# Mutating a minibinder against glutamyl-tRNA amidotransferase

The target is bacterial glutamyl-tRNA amidotransferase: MVVPETATMSLKQKITDDMKAAMRSGDTKQRDTIRLLQAAIKQREVDERIVLDDAAVIAVIEKMLKQRRDSIAQYEAALRNDLADKEKDEVAILSAYMPQALNDAEIDTLIAEAISATGAKNMQDMGKVMALLKSRLAGRADMAKVSILIKEKISA

The starting binder is: MISFEDYSDMTKEELIDYFEGIIKEYERELPRLKFKGGAAAGKEYKSTLKRYERVKNALEEVEKQ

All structures and binding effects described here are predicted by computation, not measured.

## Round 1: Tyr18 to His, Arg28 to Lys

Q: Do Tyr18 to His and Arg28 to Lys, in the binder's first helix, leave binding unchanged?

A: No, predicted binding goes down. Neither version has a reliable placement on the target, so contacts cannot explain why. The starting binder remains the working design.

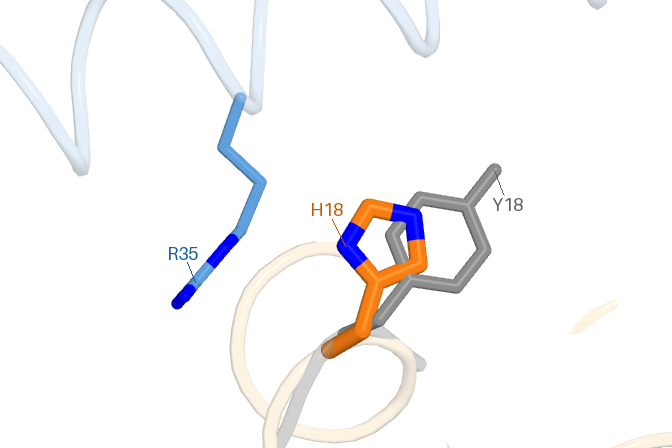
Tyr18 to His near target Arg35, overlaid on the new pose, with the old side chain gray, the new orange and the target blue. These views use one predicted model apiece and draw its polar contacts as dashes; the text goes by what most predictions agree on, which may be fewer bonds.

## Round 2: Tyr18 to His

Q: Would Tyr18 to His alone be a step backward?

A: No, it is a predicted step forward, and it is kept. His18 rests against target Ala39, Lys42 and Gln43 and hydrogen-bonds to Gln43. A compact polar ring seems to suit this patch. The comparison also implicates Lys28 in the previous loss, at least in that sequence.

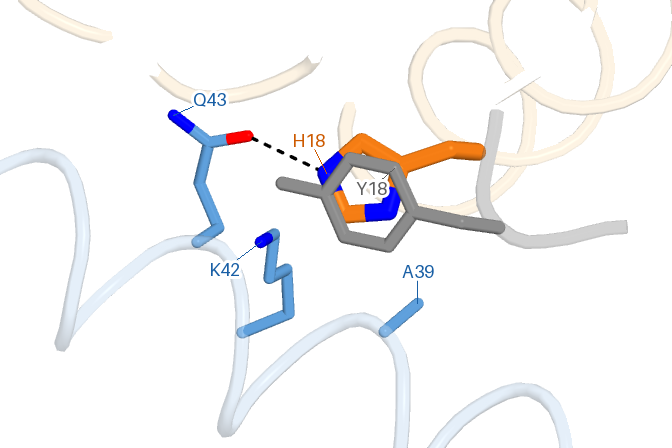
Tyr18 to His beside target Ala39, Lys42 and Gln43.

## Round 3: Phe19 to Gln, Arg54 to Gly

Q: Following Phe19 to Gln in the first helix and Arg54 to Gly in the second, how does the binder compare with the working design?

A: It is predicted to bind worse. Phe19 only grazes target Gln43, and Arg54 target Asp47, yet the variant has no dependable pose. Losing an aromatic group and adding a flexible glycine may unsettle the binder's own helices.

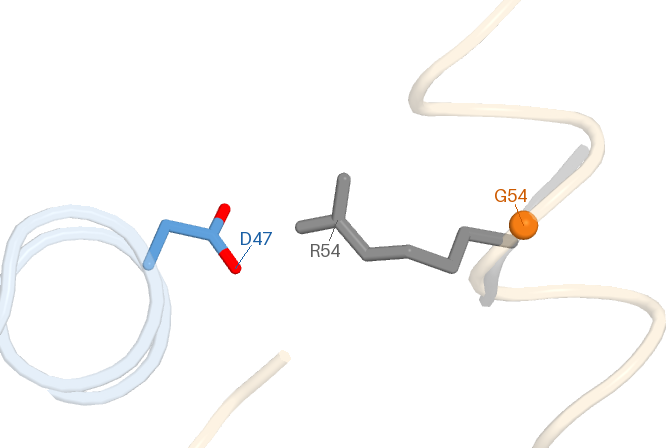
Arg54 to Gly near target Asp47, overlaid on the earlier pose.

## Round 4: His18 to Asn, Glu44 to Gln

Q: Would His18 to Asn with Glu44 to Gln tighten or loosen the grip on the target?

A: Loosen it, by prediction, and the pose becomes uncertain. The variant gives up the ring against target Ala39, Lys42 and Gln43, and the second-helix charge that pairs with target Lys63. Either loss could matter.

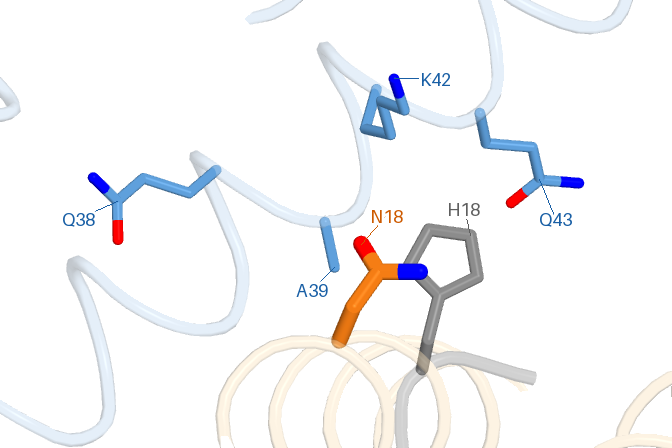
His18 to Asn beside target Gln38, Ala39, Lys42 and Gln43.

## Round 5: Arg28 to Ile, Arg32 to Ser

Q: Should a variant with Arg28 to Ile and Arg32 to Ser bind worse than the working design?

A: Yes, it is expected to bind far worse. From the first helix, Arg28 forms salt bridges with target Glu87 and Glu90, and Arg32 with target Asp70. Short, neutral replacements cannot do this, which may be why no clear pose emerges.

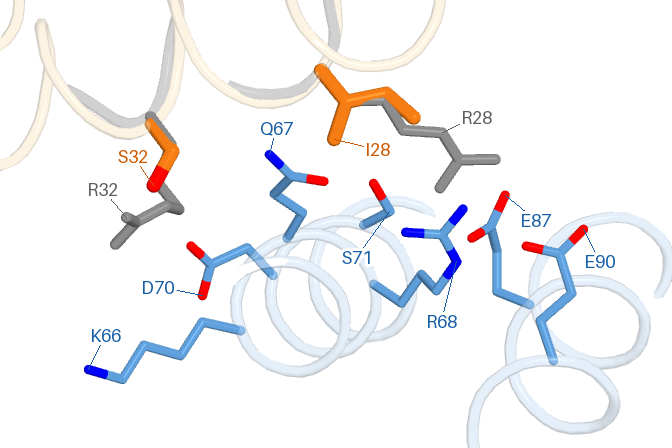
Arg28 to Ile and Arg32 to Ser near target Asp70, Glu87 and Glu90, overlaid on the earlier pose.

## Round 6: His18 to Gln, Arg51 to Ile

Q: Do His18 to Gln and Arg51 to Ile leave binding unchanged?

A: No, computed binding falls, and the placement is unreliable. Arg51, in the second helix, merely brushes target Asp47. Glutamine can hydrogen-bond but may not reproduce histidine's fit against target Gln43, though neither mutation is tested alone.

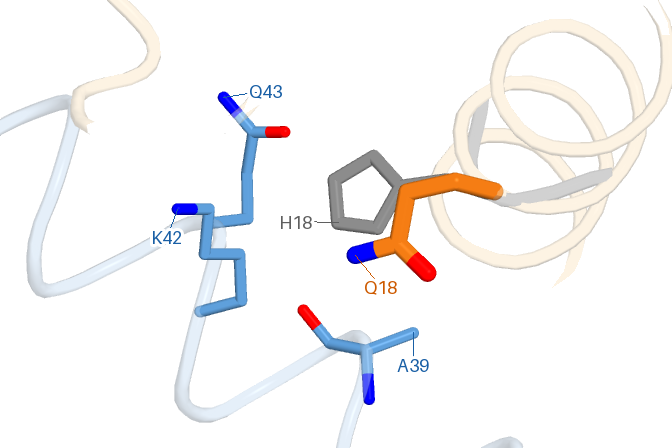
His18 to Gln near target Ala39, Lys42 and Gln43, overlaid on the earlier pose.

## Round 7: Ile2 to Phe, Pro31 to Ile

Q: Would Ile2 to Phe with Pro31 to Ile set this binder back?

A: No, predicted binding improves, and both mutations are kept. Loop position 2 has no lasting target contact either way, while Ile31 newly skims target Tyr75. Removing proline may regularize the first helix.

Elsewhere, binder Met10 and Lys24 gain packing on target Lys42 and Leu36, respectively. Binder Arg28 and Glu29 lose packing, and Asp6 loses a backbone hydrogen bond to target Lys42.

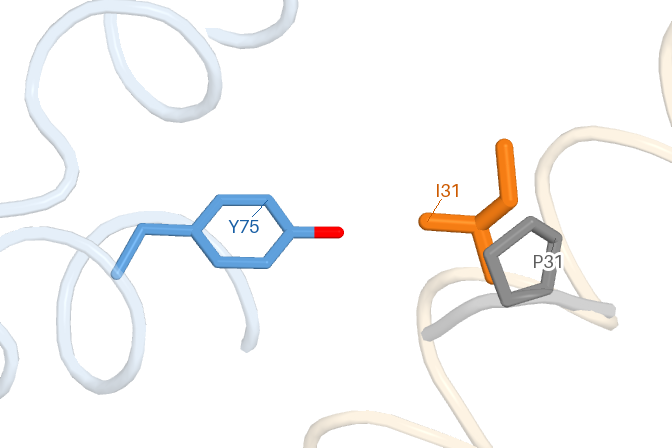
Pro31 to Ile near target Tyr75, overlaid on the new pose.

## Round 8: His18 to Asn, Glu25 to Val

Q: After His18 to Asn and Glu25 to Val, how does the binder compare with the working design?

A: It is predicted to bind far worse, with no settled pose. Besides the histidine ring, it loses the salt bridge from Glu25, in the first helix, to target Arg68. Valine cannot offset that positive charge, which plausibly adds to the damage.

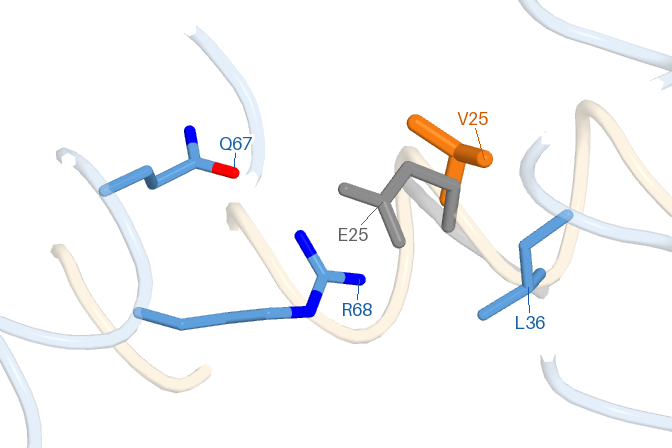
Glu25 to Val near target Leu36, Gln67 and Arg68, overlaid on the earlier pose.

## Round 9: Glu29 to Asn

Q: Would Glu29 to Asn tighten or loosen the grip?

A: Likely neither, as modelled binding is about the same. Both side chains hydrogen-bond from the first helix to target Gln67, suggesting that this contact needs no charge. Binder Lys24 stops packing on target Leu36 at no evident cost. The working design retains Glu29.

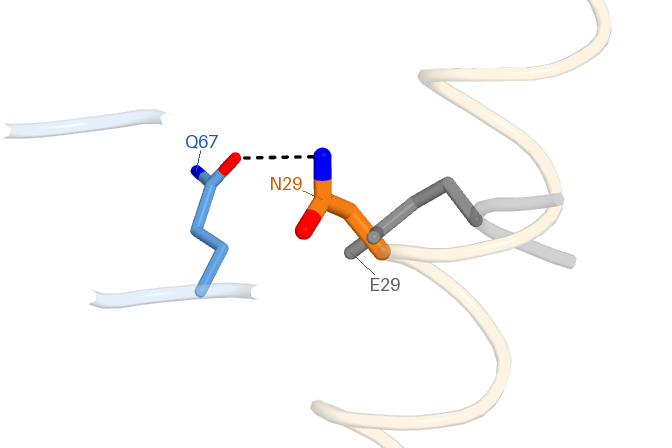
Glu29 to Asn beside target Gln67.

## Round 10: Asp17 to Asn, Arg28 to Lys

Q: Should a variant with Asp17 to Asn and Arg28 to Lys bind worse than the working design?

A: No, it is expected to bind far better, and both mutations carry forward. Position 17, in the first helix, still only grazes target Arg35. Lys28 preserves the bridges to target Glu87 and Glu90, though it lies near the target's positive Arg68. Binder Ile31 settles onto target Tyr75, while binder Phe35 leaves target Gln74.

These shifts do not readily explain so large a gain. Since Lys28 is unfavorable in round 1, either Asn17 helps or lysine's effect depends on the surrounding sequence.

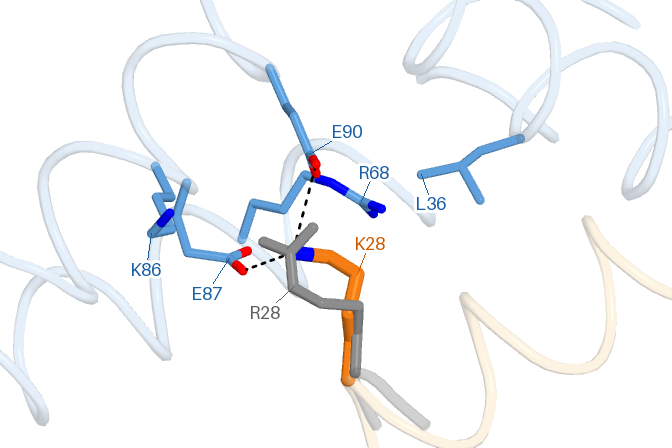
Arg28 to Lys among target Leu36, Arg68, Lys86, Glu87 and Glu90.

## Round 11: Glu29 to Ala, Arg32 to Pro

Q: Do Glu29 to Ala and Arg32 to Pro leave binding unchanged?

A: No, predicted binding drops sharply. Ala29 loses the hydrogen bond to target Gln67. Pro32 rests on target Asp70, forfeiting arginine's hydrogen bond to target Ser71 and its salt bridge, which in the working design is with Glu87. Proline may also distort the helix, since binder Ile31 and Phe35 both lose their packing on target Tyr75.

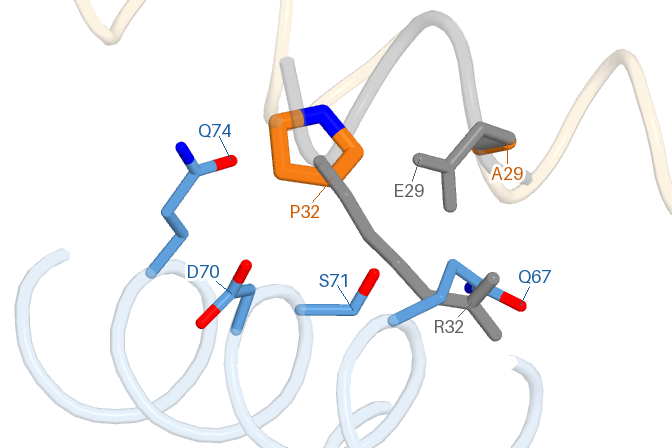
Arg32 to Pro and Glu29 to Ala near target Gln67, Asp70, Ser71 and Gln74, overlaid on the new pose.

## Round 12: Ile31 to Ala, Phe35 to Ile

Q: Would Ile31 to Ala with Phe35 to Ile be a step backward?

A: Yes, computed binding worsens greatly. Phe35, late in the first helix, covers target Tyr75, Ala78, Arg80 and Leu83. Ile35 reaches only Tyr75, and Ala31 loses contact with that ring. Together the smaller side chains probably bury too little nonpolar surface.

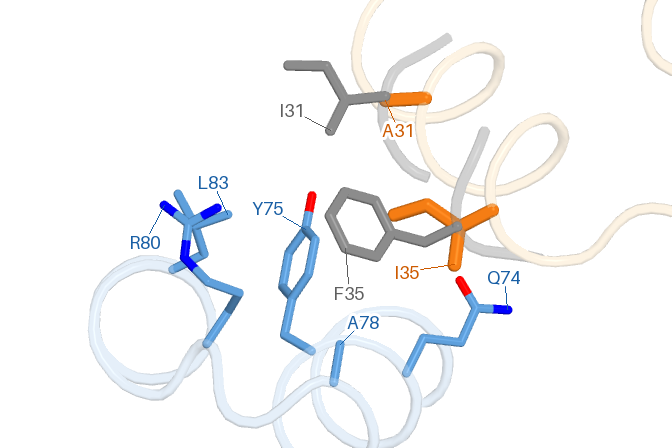
Phe35 to Ile and Ile31 to Ala near target Gln74, Tyr75, Ala78, Arg80 and Leu83.

## Round 13: Lys28 to Arg, Phe35 to Leu

Q: Following Lys28 to Arg and Phe35 to Leu, how does the binder compare with the working design?

A: It is predicted to bind far worse. Arg28 keeps the bridges to target Glu87 and Glu90 and adds packing, but binder Arg32 loses its bridge to Glu87. Leu35, like isoleucine, retains only target Tyr75. This again hints that the aromatic ring matters, without isolating it.

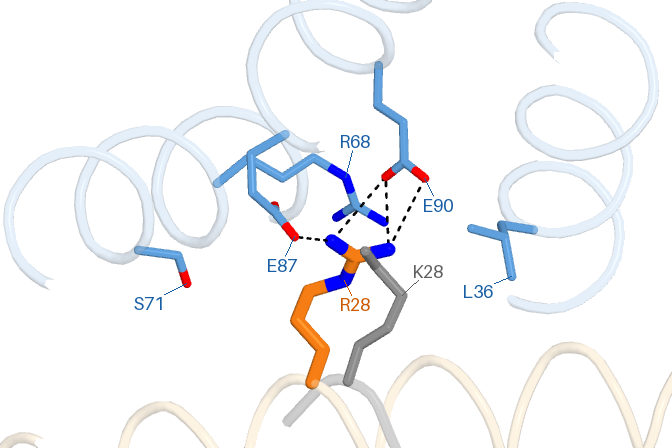
Lys28 to Arg among target Leu36, Arg68, Ser71, Glu87 and Glu90.

## Round 14: Asp9 to Lys, Arg32 to Gln

Q: Would Asp9 to Lys with Arg32 to Gln tighten or loosen the grip?

A: The modelled grip loosens greatly, leaving no trustworthy pose. Asp9, in a loop, pairs with target Lys42, so lysine there could turn attraction into repulsion. Neutral Gln32 also cannot keep the salt bridge to target Glu87.

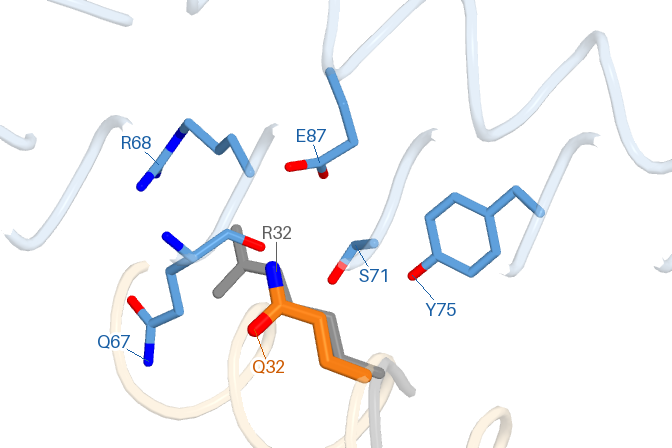
Arg32 to Gln near target Arg68, Ser71 and Glu87, overlaid on the earlier pose.

## Round 15: Met10 to Asp

Q: Should the Met10 to Asp variant bind worse than the working design?

A: Yes, far worse in the prediction, and its placement is uncertain. Met10, in the same loop, lies against target Lys42. An acid might seem a natural partner, but lysine also has a long hydrocarbon stem. Methionine may pack on that stem or support the loop in a way aspartate cannot.

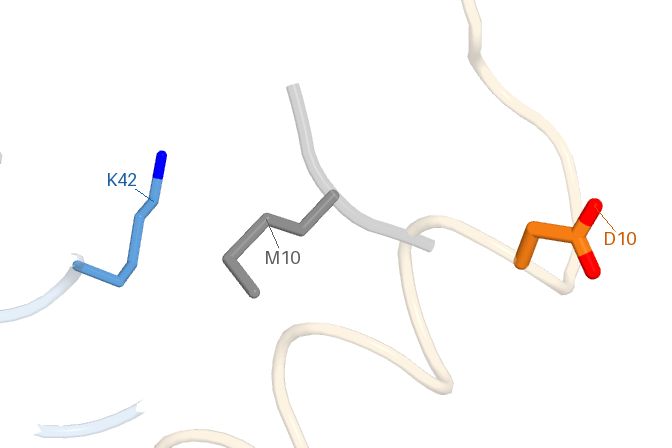
Met10 to Asp near target Lys42, overlaid on the earlier pose.

## Round 16: Gly21 to Ala, Ile22 to Leu

Q: Do Gly21 to Ala and Ile22 to Leu leave binding unchanged?

A: No, predicted binding goes up, and both join the working design. Ala21 nestles against target Arg35 and Leu36, which glycine scarcely reaches, while Leu22 keeps isoleucine's contacts with target Ala39 and Gln43. Both replacements favor helix formation, so they may also steady the first helix. Farther along, binder Arg32 regains its bridge to target Asp70, and binder Ile31 loses its packing on target Tyr75.

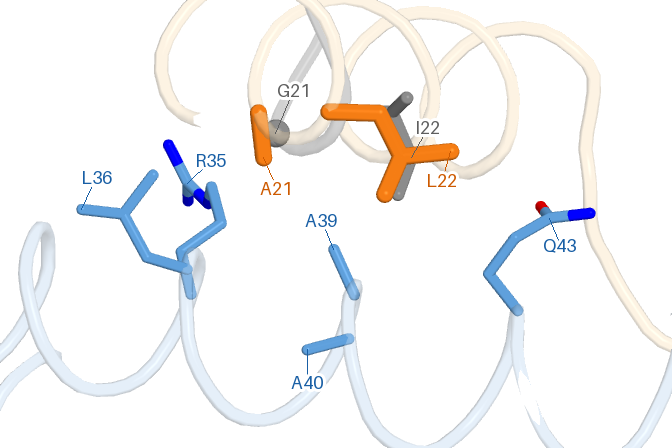
Ile22 to Leu and Gly21 to Ala beside target Arg35, Leu36, Ala39, Ala40 and Gln43.

## Round 17: Thr11 to Ser, Ala39 to Gly

Q: Would the binder mutations Thr11 to Ser and Ala39 to Gly be a step backward?

A: Yes, a large one in predicted binding. Neither position holds a target contact before or after, so the interface offers no explanation. Added flexibility in the loop at 11 or the second helix at 39 is one possibility.

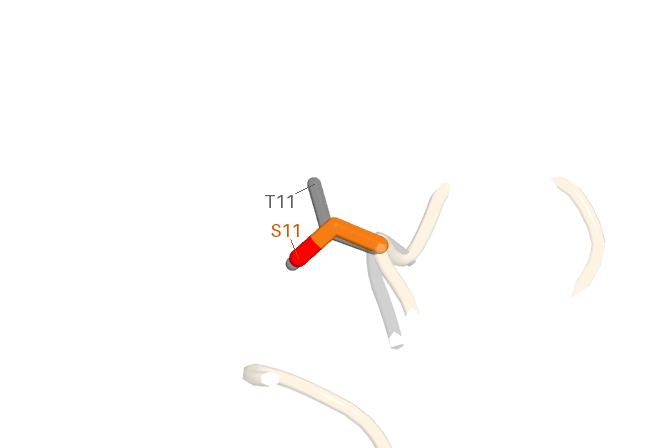
Thr11 to Ser, overlaid on the new pose, with no target residue close enough to draw.

## Round 18: Ala21 to Gln

Q: After Ala21 to Gln, how does the binder compare with the working design?

A: It is expected to bind far worse. Gln21 still packs against target Leu36 but no longer against Arg35. Binder Glu29 trades packing on target Gln67 for a bridge to Lys63, and binder Arg32 and Phe35 lose contacts with target Gln74. The longer side chain probably fits poorly and shifts the helix.

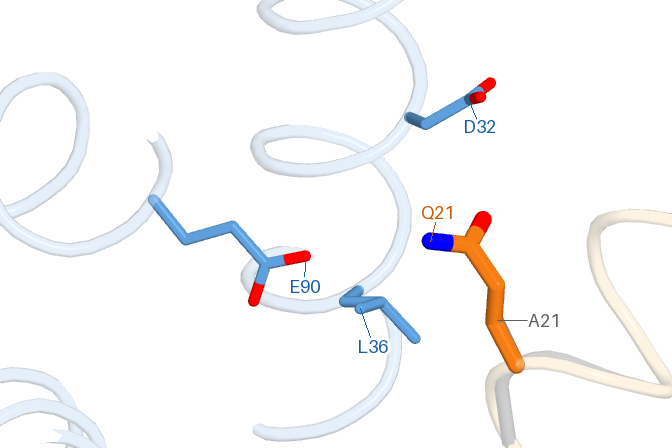
Ala21 to Gln near target Asp32, Leu36 and Glu90, overlaid on the new pose.

## The final design

The best design comes from round 16 and is predicted to bind far better than the start. It carries Ile2 to Phe, Asp17 to Asn, Tyr18 to His, Gly21 to Ala, Ile22 to Leu, Arg28 to Lys and Pro31 to Ile.

Its sequence is: MFSFEDYSDMTKEELINHFEALIKEYEKELIRLKFKGGAAAGKEYKSTLKRYERVKNALEEVEKQ

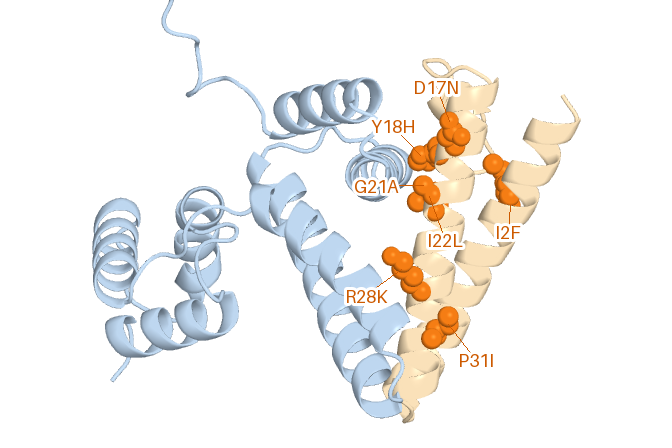
The final complex, with the target pale blue, the binder pale orange and side chains that differ from the start as orange spheres.

## What this target wants from a binder

The predictions favor a helix that combines close packing with matched charges. Against the target's stretch from Arg35 to Gln43, they favor histidine at binder position 18, a small alanine at 21 and an aliphatic residue such as leucine at 22. Single mutations support the first two choices.

Farther along, mostly on the evidence of paired mutations, they favor an acid at 25 for target Arg68, a positive side chain at 28 (lysine in the final design) for target Glu87 and Glu90, and arginine at 32 near target Asp70. Position 29 suits a hydrogen-bonding partner for target Gln67, and 35 an aromatic ring near target Gln74 and Tyr75.

In the binder's loop, Asp6 pairs with target Arg49, Tyr7 meets target Gln43 and Val46, and Asp9 pairs with target Lys42. The predictions argue against aspartate at 10, glutamine's bulk at 21, stripping the paired charges and shrinking Phe35. Variants that add glycine or proline to a helix also fare poorly, even when that position lies away from the target.